Q: The target is the UBC core domain-containing protein from Euplotes crassus, and the binder is a three-helix minibinder of 73 residues. Which surface of the target does the binder cover?
Target: MPAAYIRRMNKEMSDLKKSGSADVWFYPTEESLLNYEGFIIGPEGSPFEGGMFNMNITIPNDYPFKPPKLVFTTKIFHPSIDFNTGFISMDILYDQWSPAITVPNVLKLIRDFMACPIGDLFQNMEAKCLYHFDYPRYLEVAKYYTQEYA
Starting binder: SRRALLLLGAPEGGDDTEDDRRARRRARRLARRLRALARRAKRANKRGDRPGLIETLQEMADVLEEWNDVQQS

A model of the two together, with the target as the first chain:
């Protein structure tokens, strides 16, 4: 396994620790040096407020030239996140990826995206429809799942 | 280093010393500790215990520092 991306992942973890963040975190797992777990504290003022949303993070062998794969493992009702798989539809995780982006950056961007979904991509039609056509009901359903699972 | 790269994903065969096996066992214990702390953080967050959450995250930071030490020569 290339030592260079391990040094980069350790640097990214060290930088996160130094920041003193209580909002986003990630840490290694027993499986391999390419598998991390993380979490995001739901943004204040959003229906996700007060929740801790867990994630699986897989680092590709050619990181950082390819993006990490992040999926939610905590249920979340959101227009751009597949309810069953936790797949996240965000351009920075695919065709807008840049090697300058770090895992802490991605986690913070996902956190902002939870509160304010930007773009036309969606993974949850029910959430998308409620978001656009019955926003109070969207907030109610999203908050319900936060309270039950996050 | 090759030793650091092998700590969590033990290879089949090769030059696997007792020191390498010991380091992998320690790294796995630290990784299990991190997951347990993350679960404690979730419980603290669920009950609105902000001081308990912060304390748990600080303990996670300490374990991560120890984990990084195991990965370095």
């Amino acid at each position: 396994m290339p030592a260079a991306y391990i040094r980069r992942m350790n640097k990214e973890m060290s930088d996160l620790k130094k920041s003193g963040s209580a909002d986003v975190w990630f840490y290694p797992t027993e499986e391999s040096l390419l598998n991390y777990e993380g979490f995001i504290i739901g943004p204040e003022g959003s229906p996700f407020e007060g929740g801790m949303f867990n994630m699986n993070i897989t680092i590709p062998n050619d990181y950082p030239f390819k993006p990490p794969k992040l999926v939610f493992t905590t249920k979340i009702f959101h227009p751009s996140i597949d309810f069953n798989t936790g797949f996240i539809s965000m351009d920075i995780l695919y065709d807008q990826w840049s090697p300058a982006i770090t895992v802490p950056n991605v986690l913070k961007l996902i956190r902002d995206f939870m509160a304010c979904p930007i773009g036309d991509l969606f993974q949850n039609m029910e959430a998308k429809c409620l978001y656009h056509f019955d926003y109070p009901r969207y907030l109610e359903v999203a908050k319900y799942y936060t309270q039950e699972y996050a | 280093s090759r030793r650091a790269l092998l700590l969590l994903g033990a290879p089949e065969g090769g030059d696997d010393t007792e020191d390498d096996r010991r380091a992998r066992r320690r790294a796995r214990r630290l990784a299990r500790r991190l997951r347990a702390l993350a679960r404690r953080a979730k419980r603290a967050n669920k009950r609105g215990d902000r001081p308990g959450l912060i304390e748990t995250l600080q303990e996670m930071a300490d374990v991560l520092e120890e984990w990084n030490d195991v990965q370095q020569s």

A: It covers one face built from several pieces of the target: the N-terminal helix (P2 to K17), neighbouring strands (W25 to P28, F39, and G50 to M52), the acidic loop around E30, and the C-terminal tail (Q147 to A150). Binder helix 2 runs over Y27, E30 and M52. Helix 3 lays leucines, M60 and W67 over W25, Y27, P28 and L33, while helix 1 adds L5 and L8 at the edge. So the target offers a greasy, aromatic centre with charged and polar surroundings. Everything said here about structure and binding comes from computer prediction, not from measurement.

Q: Start with L5V plus R35F. On helix 1, L5 rests against the target's P2 and I6; on helix 2, R35 forms a salt bridge with its E30. Does this mutant lose or gain predicted affinity relative to the baseline, which is the starting design?

A: It loses affinity, by a large predicted margin, and the baseline stays. The model finds no dependable pose, so there are no new contacts to read. One likely factor is that phenylalanine cannot replace arginine's charge opposite E30, but the pair doesn't show which substitution does the harm.

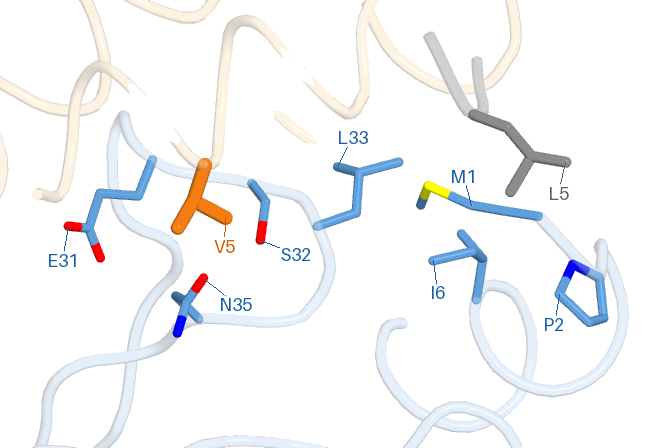
L5V, with the variant laid onto the earlier design's pose, near target residues P2, I6 and L33; old side chain gray, new one orange, target residues blue. Throughout, dashed lines are the polar contacts of just the one model drawn; the text follows the consensus of the predictions, so the two can differ.

Q: Next, K42R alone. K42, on helix 2, lies against the target's M52 and hydrogen-bonds to T74. Is this mutant worth pursuing for binding?

A: Not for binding; it is predicted to be unchanged, and the baseline stays. R42 still rests against M52, adds A150, and hydrogen-bonds to the backbone of M52 and Y149. The T74 bond goes, as do K46's bonds to the tail. Both side chains are long and positively charged, which probably explains why the swap is tolerated.

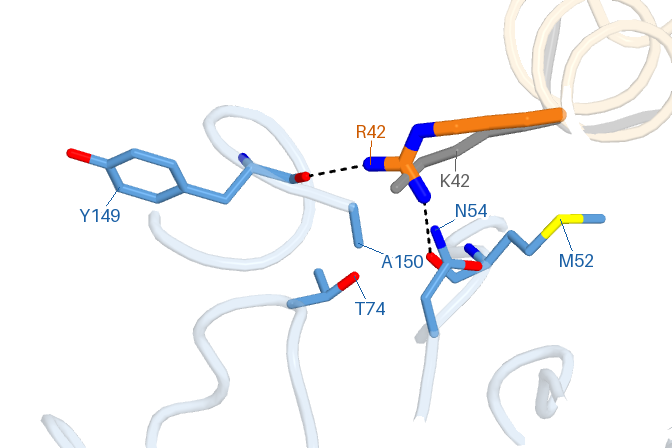
K42R beside target residues M52, T74, Y149 and A150.

Q: Now L34F with A61P. L34, on helix 2, sits on the target's Y27 and P28; A61, on helix 3, sits on K17. Does predicted binding survive intact?

A: No, it weakens greatly in the prediction, and the baseline stays. No reliable pose emerges. Proline commonly disrupts a helix, so A61P is a plausible culprit, though L34F came with it and can't be cleared.

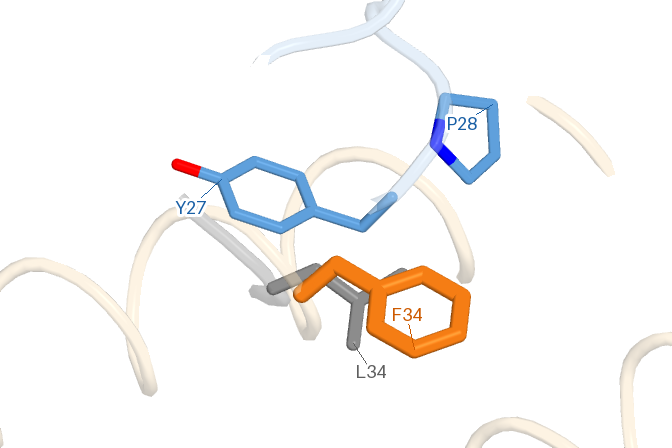
L34F beside target residues Y27 and P28.

Q: Suppose L8I and A31K were introduced together. L8, on helix 1, touches the target's S32 and L33; A31, on helix 2, touches T29 and E30. What would happen to binding?

A: It would probably weaken, by a plain margin, so the baseline stays. In the shifted pose, I8 has no lasting contact and K31 only grazes T29. R32 loses its salt bridge with E30, while R50 gains one with D23. Perhaps the longer lysine doesn't fit where alanine sat close, but the two effects can't be separated.

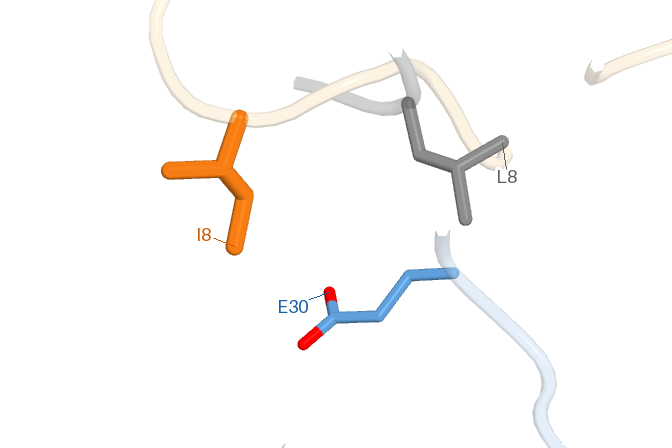
L8I, with the old binder laid onto the new pose, near target residue E30.

Q: Take N45S with W67Y. N45, on helix 2, hydrogen-bonds to the backbone of the target's G50 and lies against M52. W67, on helix 3, covers P28 and L33. Does the mutant gain or lose predicted affinity?

A: It loses a great deal of predicted affinity, and the baseline stays. The binder adopts a different pose, in which S45 skims Y27 and N54, and Y67 skims N10. Tyrosine is smaller and more polar than tryptophan, so lost greasy cover may contribute. Which substitution matters more remains open.

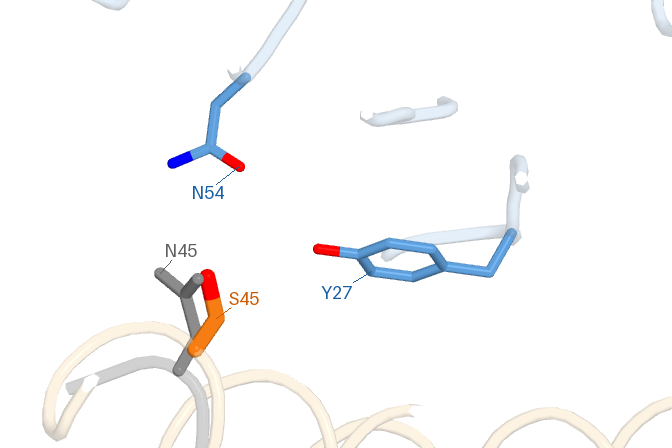
N45S, with the old binder laid onto the new pose, near target residues Y27 and N54.

Q: S1N plus N68D is next. S1, in the loop before helix 1, has no stable target contact. N68, on helix 3, lightly touches the target's N10, M13 and K17. Is the mutant worth pursuing for binding?

A: Not for binding; the prediction is essentially level, and the baseline stays. N1 still finds no stable partner, and D68 brushes only N10. Elsewhere R32 gives up its E30 salt bridge while R50 gains one with D23. Neither edited position carried much contact to begin with, which fits the small effect.

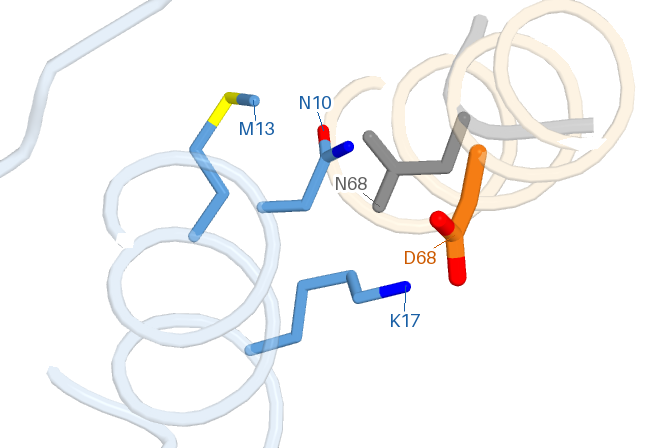
N68D beside target residues N10, M13 and K17.

Q: What about R50Q with L53A, both on helix 3? R50 grazes the target's A22, and L53 grazes M52. Does predicted binding survive?

A: No, it weakens severely in the model, and the baseline stays. No trustworthy pose remains. Alanine offers much less greasy surface than leucine, a possible cause, but such light starting contacts don't explain so large a loss, and R50Q is not ruled out.

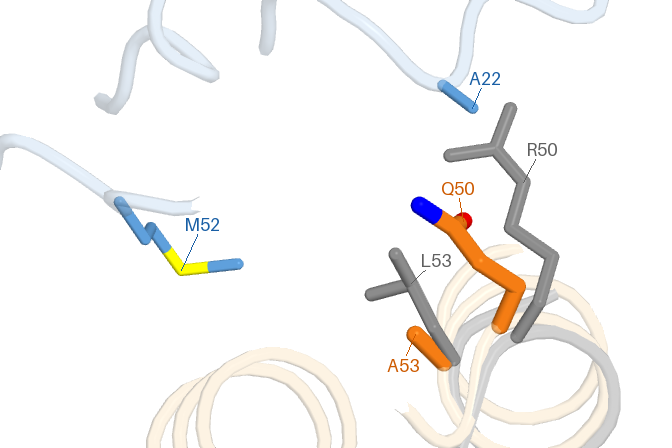
R50Q and L53A, with the variant laid onto the earlier design's pose, near target residues A22 and M52.

Q: Suppose S1L and A61Y were introduced. S1 has no stable contact, and A61 sits against the target's K17. What would happen to binding?

A: It would probably weaken, and by a lot. The baseline stays, since the prediction gives no dependable pose. Tyrosine is far bulkier than alanine, so crowding at position 61 is a reasonable guess, with S1L's share unknown.

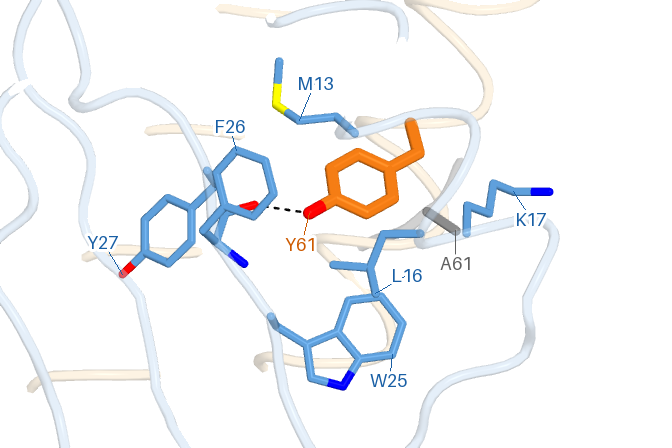
A61Y beside target residues M13, K17, W25 and Y27.

Q: K46R is a single substitution at the end of helix 2, where K46 hydrogen-bonds to the backbone of the target's Q147 and A150. Does predicted affinity rise or fall against the baseline?

A: Neither; it is predicted to hold level, and the baseline stays. R46 keeps the bond to A150's backbone and drops the one to Q147. Keeping a long, positively charged side chain at the tail is probably enough.

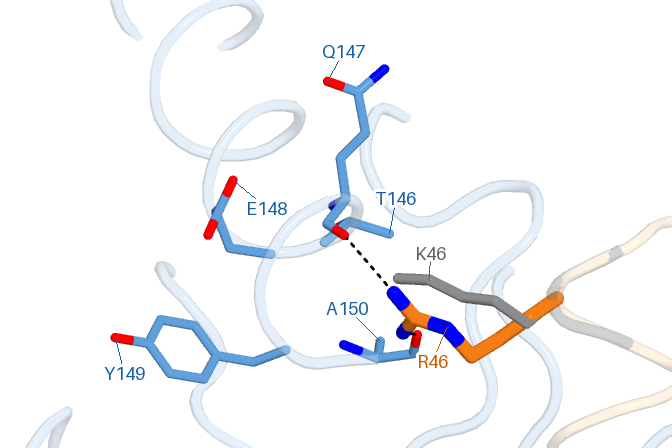
K46R beside target residues Q147, Y149 and A150.

Q: Is A38V worth pursuing for binding? A38, in the middle of helix 2, lies against the target's Y27.

A: No, it is predicted to bind worse, and the baseline stays. V38 actually touches more, reaching F39 as well as Y27, and N45 gains contacts too. But A31 leaves T29, and R32 loses its salt bridge with E30. The bulkier valine may be displacing helix 2 slightly, at the expense of the acidic loop.

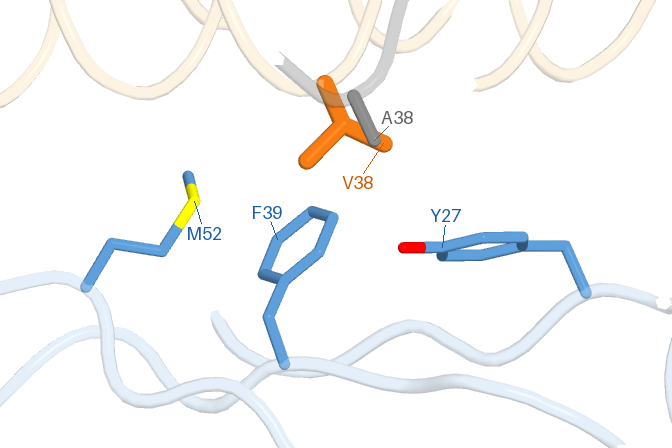
A38V beside target residues Y27, F39 and M52.

Q: Does binding survive E65Q intact? E65, on helix 3, just brushes the target's K17.

A: Yes, intact as far as the prediction shows, so the baseline stays. Q65 hydrogen-bonds to K17, and A61 now also touches W25. A polar contact may be making up for the lost opposite charge.

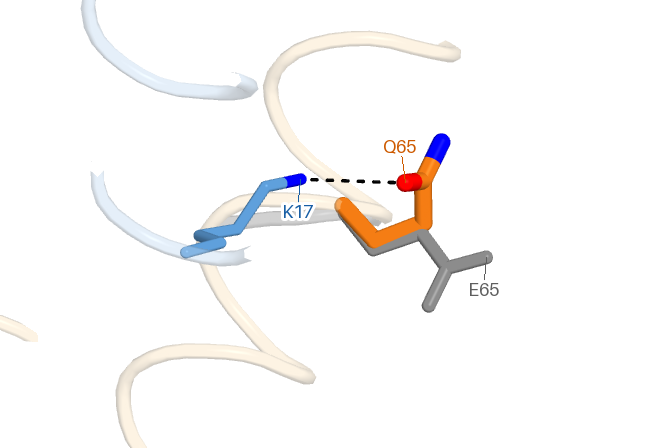
E65Q beside target residue K17.

Q: Suppose N45V and K46N went in together. N45 bonds to G50's backbone and touches M52; K46 bonds to the backbone of Q147 and A150. What would happen?

A: Probably little change at all, by the prediction, and the baseline stays. V45 keeps M52 but loses the G50 bond, and N46 merely grazes A150. K42 picks up a bond to A150's backbone, which may partly compensate.

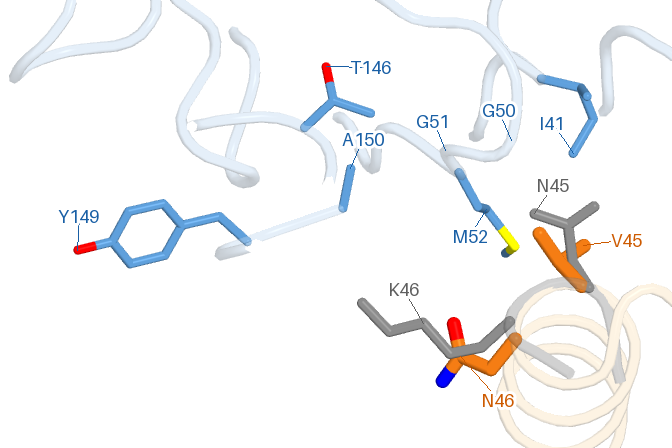
N45V and K46N beside target residues G50, M52, Y149 and A150.

Q: Now R28K with L53F. R28, on helix 2, skims the target's E30; L53, on helix 3, skims M52. Does this mutant gain or lose predicted affinity?

A: It gains affinity in the prediction, by a plain margin, and becomes the new baseline. K28 settles against E30, F53 against I41, and A61 against W25, while N45 leaves M52. The larger aromatic ring probably fills greasy space that leucine only skimmed, though the pair's gain can't be credited to either substitution alone.

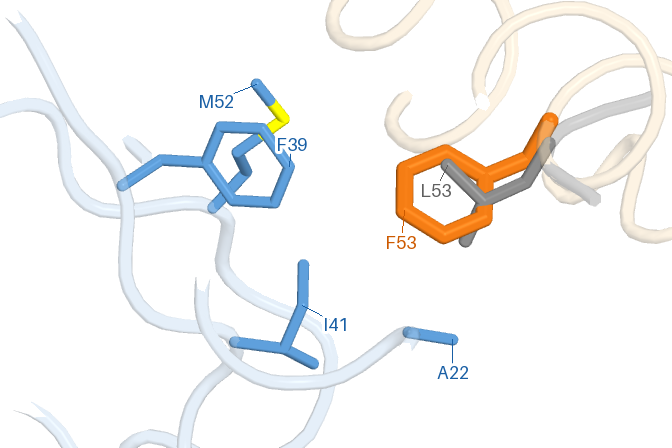
L53F beside target residues F39, I41 and M52.

Q: On that new baseline, is N68Q worth pursuing for binding? N68 still only skims the target's N10, M13 and S14.

A: Yes, it is predicted to bind better, again plainly, and it becomes the baseline. Q68 hydrogen-bonds to N10, including its backbone, and to S14 and K17, and lies against M13. Glutamine has the same amide as asparagine on a longer side chain, which probably gives it the reach. L8's contacts and R32's salt bridge with E30 are lost along the way.

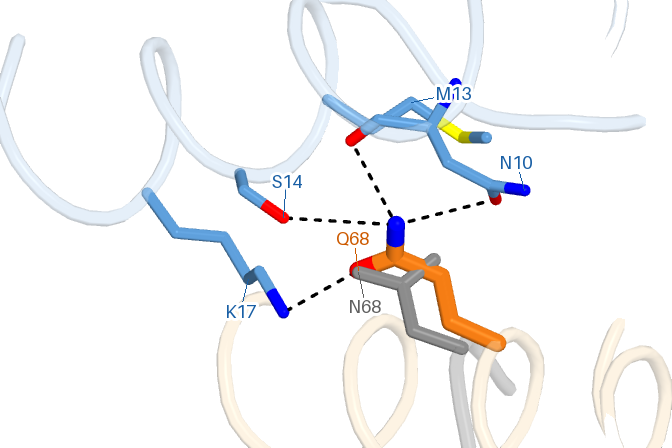
N68Q beside target residues N10, M13, S14 and K17.

Q: L34F returns, now with E65L. L34 covers the target's Y27 and P28, and E65 now lies against K17. Does predicted binding survive?

A: No, it weakens greatly in the prediction, so the baseline stays. Yet F34 and L65 touch the same target residues as before. The visible losses are K28's contact with E31 and K42's with T74 and A150. Those hardly explain so large a drop, and the pair leaves its source unsettled.

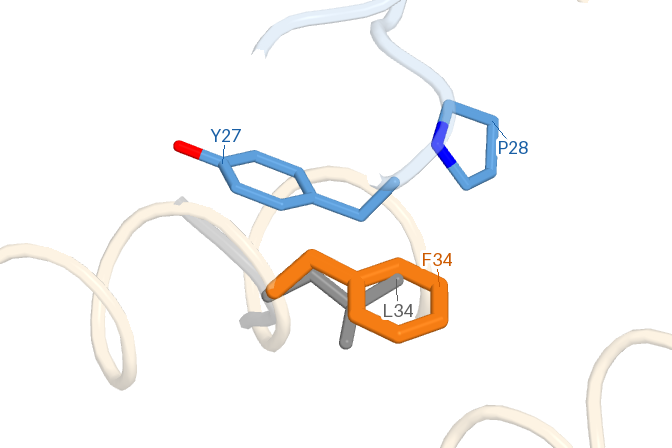
L34F beside target residues Y27 and P28.

Q: Suppose Q68H were introduced. Q68 currently bonds to N10, S14 and K17 and lies against M13. What would happen to binding?

A: It would probably weaken, by a plain margin, and the baseline stays. H68 still lies against N10, M13 and S14, but the hydrogen bonds are gone. That loss is the likeliest reason, since histidine lacks glutamine's flexible amide.

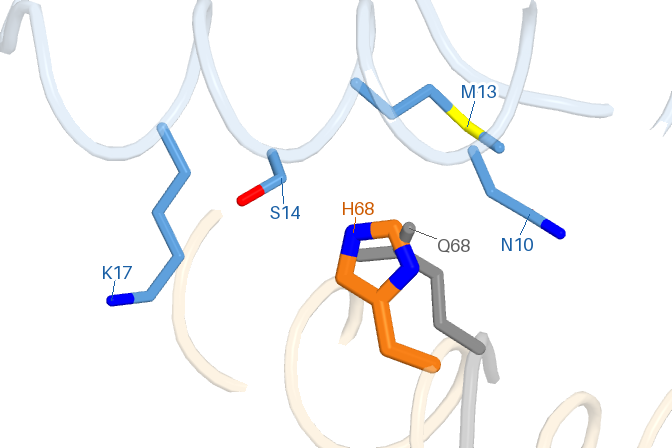
Q68H beside target residues N10, M13, S14 and K17.

Q: L34H tests position 34 by itself, where leucine covers the target's Y27 and P28. Does predicted affinity rise or fall?

A: It falls, plainly, and the baseline stays. H34 keeps Y27 but loses P28, and K42 loses its bond to M52's backbone. Histidine is more polar than leucine, so it probably suits this greasy spot less well.

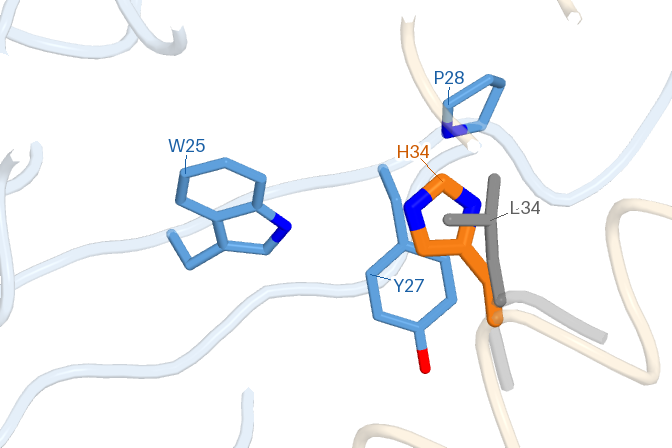
L34H beside target residues W25, Y27 and P28.

Q: Is K28I worth pursuing for binding? K28 lies against the target's E31.

A: Not for binding; it is predicted to be unchanged, and the baseline stays. I28 only brushes E30, and F53 loses F39, but R32 regains its salt bridge with E30. That nearby positive charge may cover for the missing lysine.

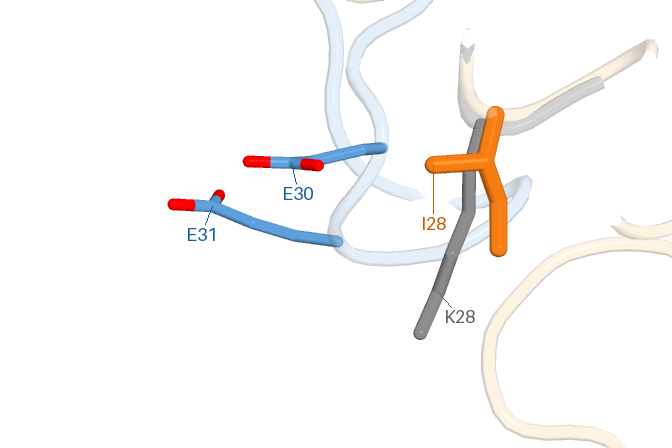
K28I beside target residues E30 and E31.

Q: Does binding survive K42Y intact? K42 touches M52 and A150 and bonds to T74 and to M52's backbone.

A: Yes, intact in the prediction, and the baseline stays. Y42 still covers M52 and A150 and bonds to Y149's backbone instead. Tyrosine can both pack and hydrogen-bond, which probably makes it a fair substitute.

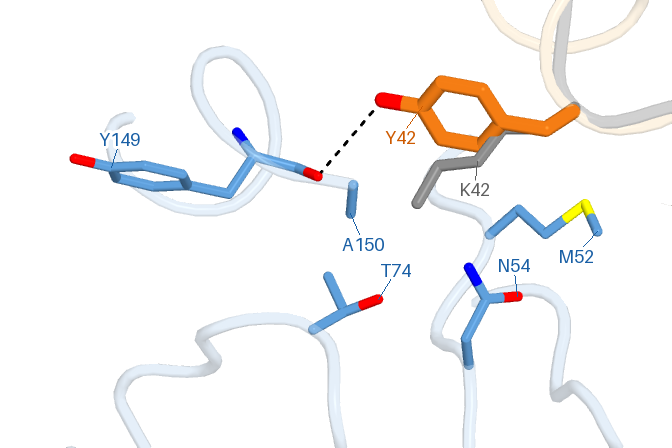
K42Y beside target residues M52, T74, Y149 and A150.

Q: Which design stands best overall?

A: The current baseline: the starting design with R28K, L53F and N68Q. Its predicted advantage over the start is large, and its modelled interface is confident.
Best design: SRRALLLLGAPEGGDDTEDDRRARRRAKRLARRLRALARRAKRANKRGDRPGFIETLQEMADVLEEWQDVQQS

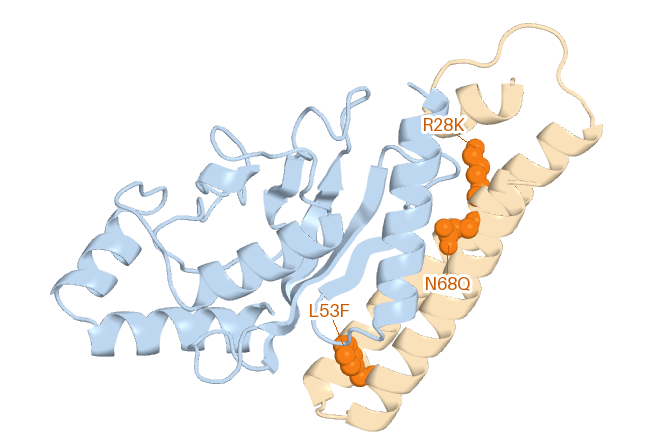
The whole final complex, target pale blue and binder pale orange, with the side chains that differ from the start as orange spheres.

Q: What, then, does this target want from a binder?

A: The predictions favor a greasy core on helices 2 and 3. Position 34 should stay leucine over Y27 and P28: histidine alone weakens binding, and phenylalanine appears only in two poor pairs. Position 53 seems to want a large greasy side chain near F39 and I41, as phenylalanine came with a gain and alanine with a collapse, both in pairs. W67, over P28 and L33, is best kept, though its only replacement was also paired.

Position 38 favors small alanine against Y27. Alanine also looks the safer choice at 31 and 61, where larger residues or proline appeared only in losing pairs.

At position 68, the predictions favor glutamine, long enough to hydrogen-bond with N10, S14 and K17; asparagine and histidine do less well. Near E30 and E31, positive charge is a sensible match, though no single residue there is proven essential, and K28 can be replaced. Positions 42, 46 and 65 tolerate the polar swaps tried alone, so they promise little gain. Above all, avoid polar side chains in the greasy centre and added bulk where helix 2 lies close.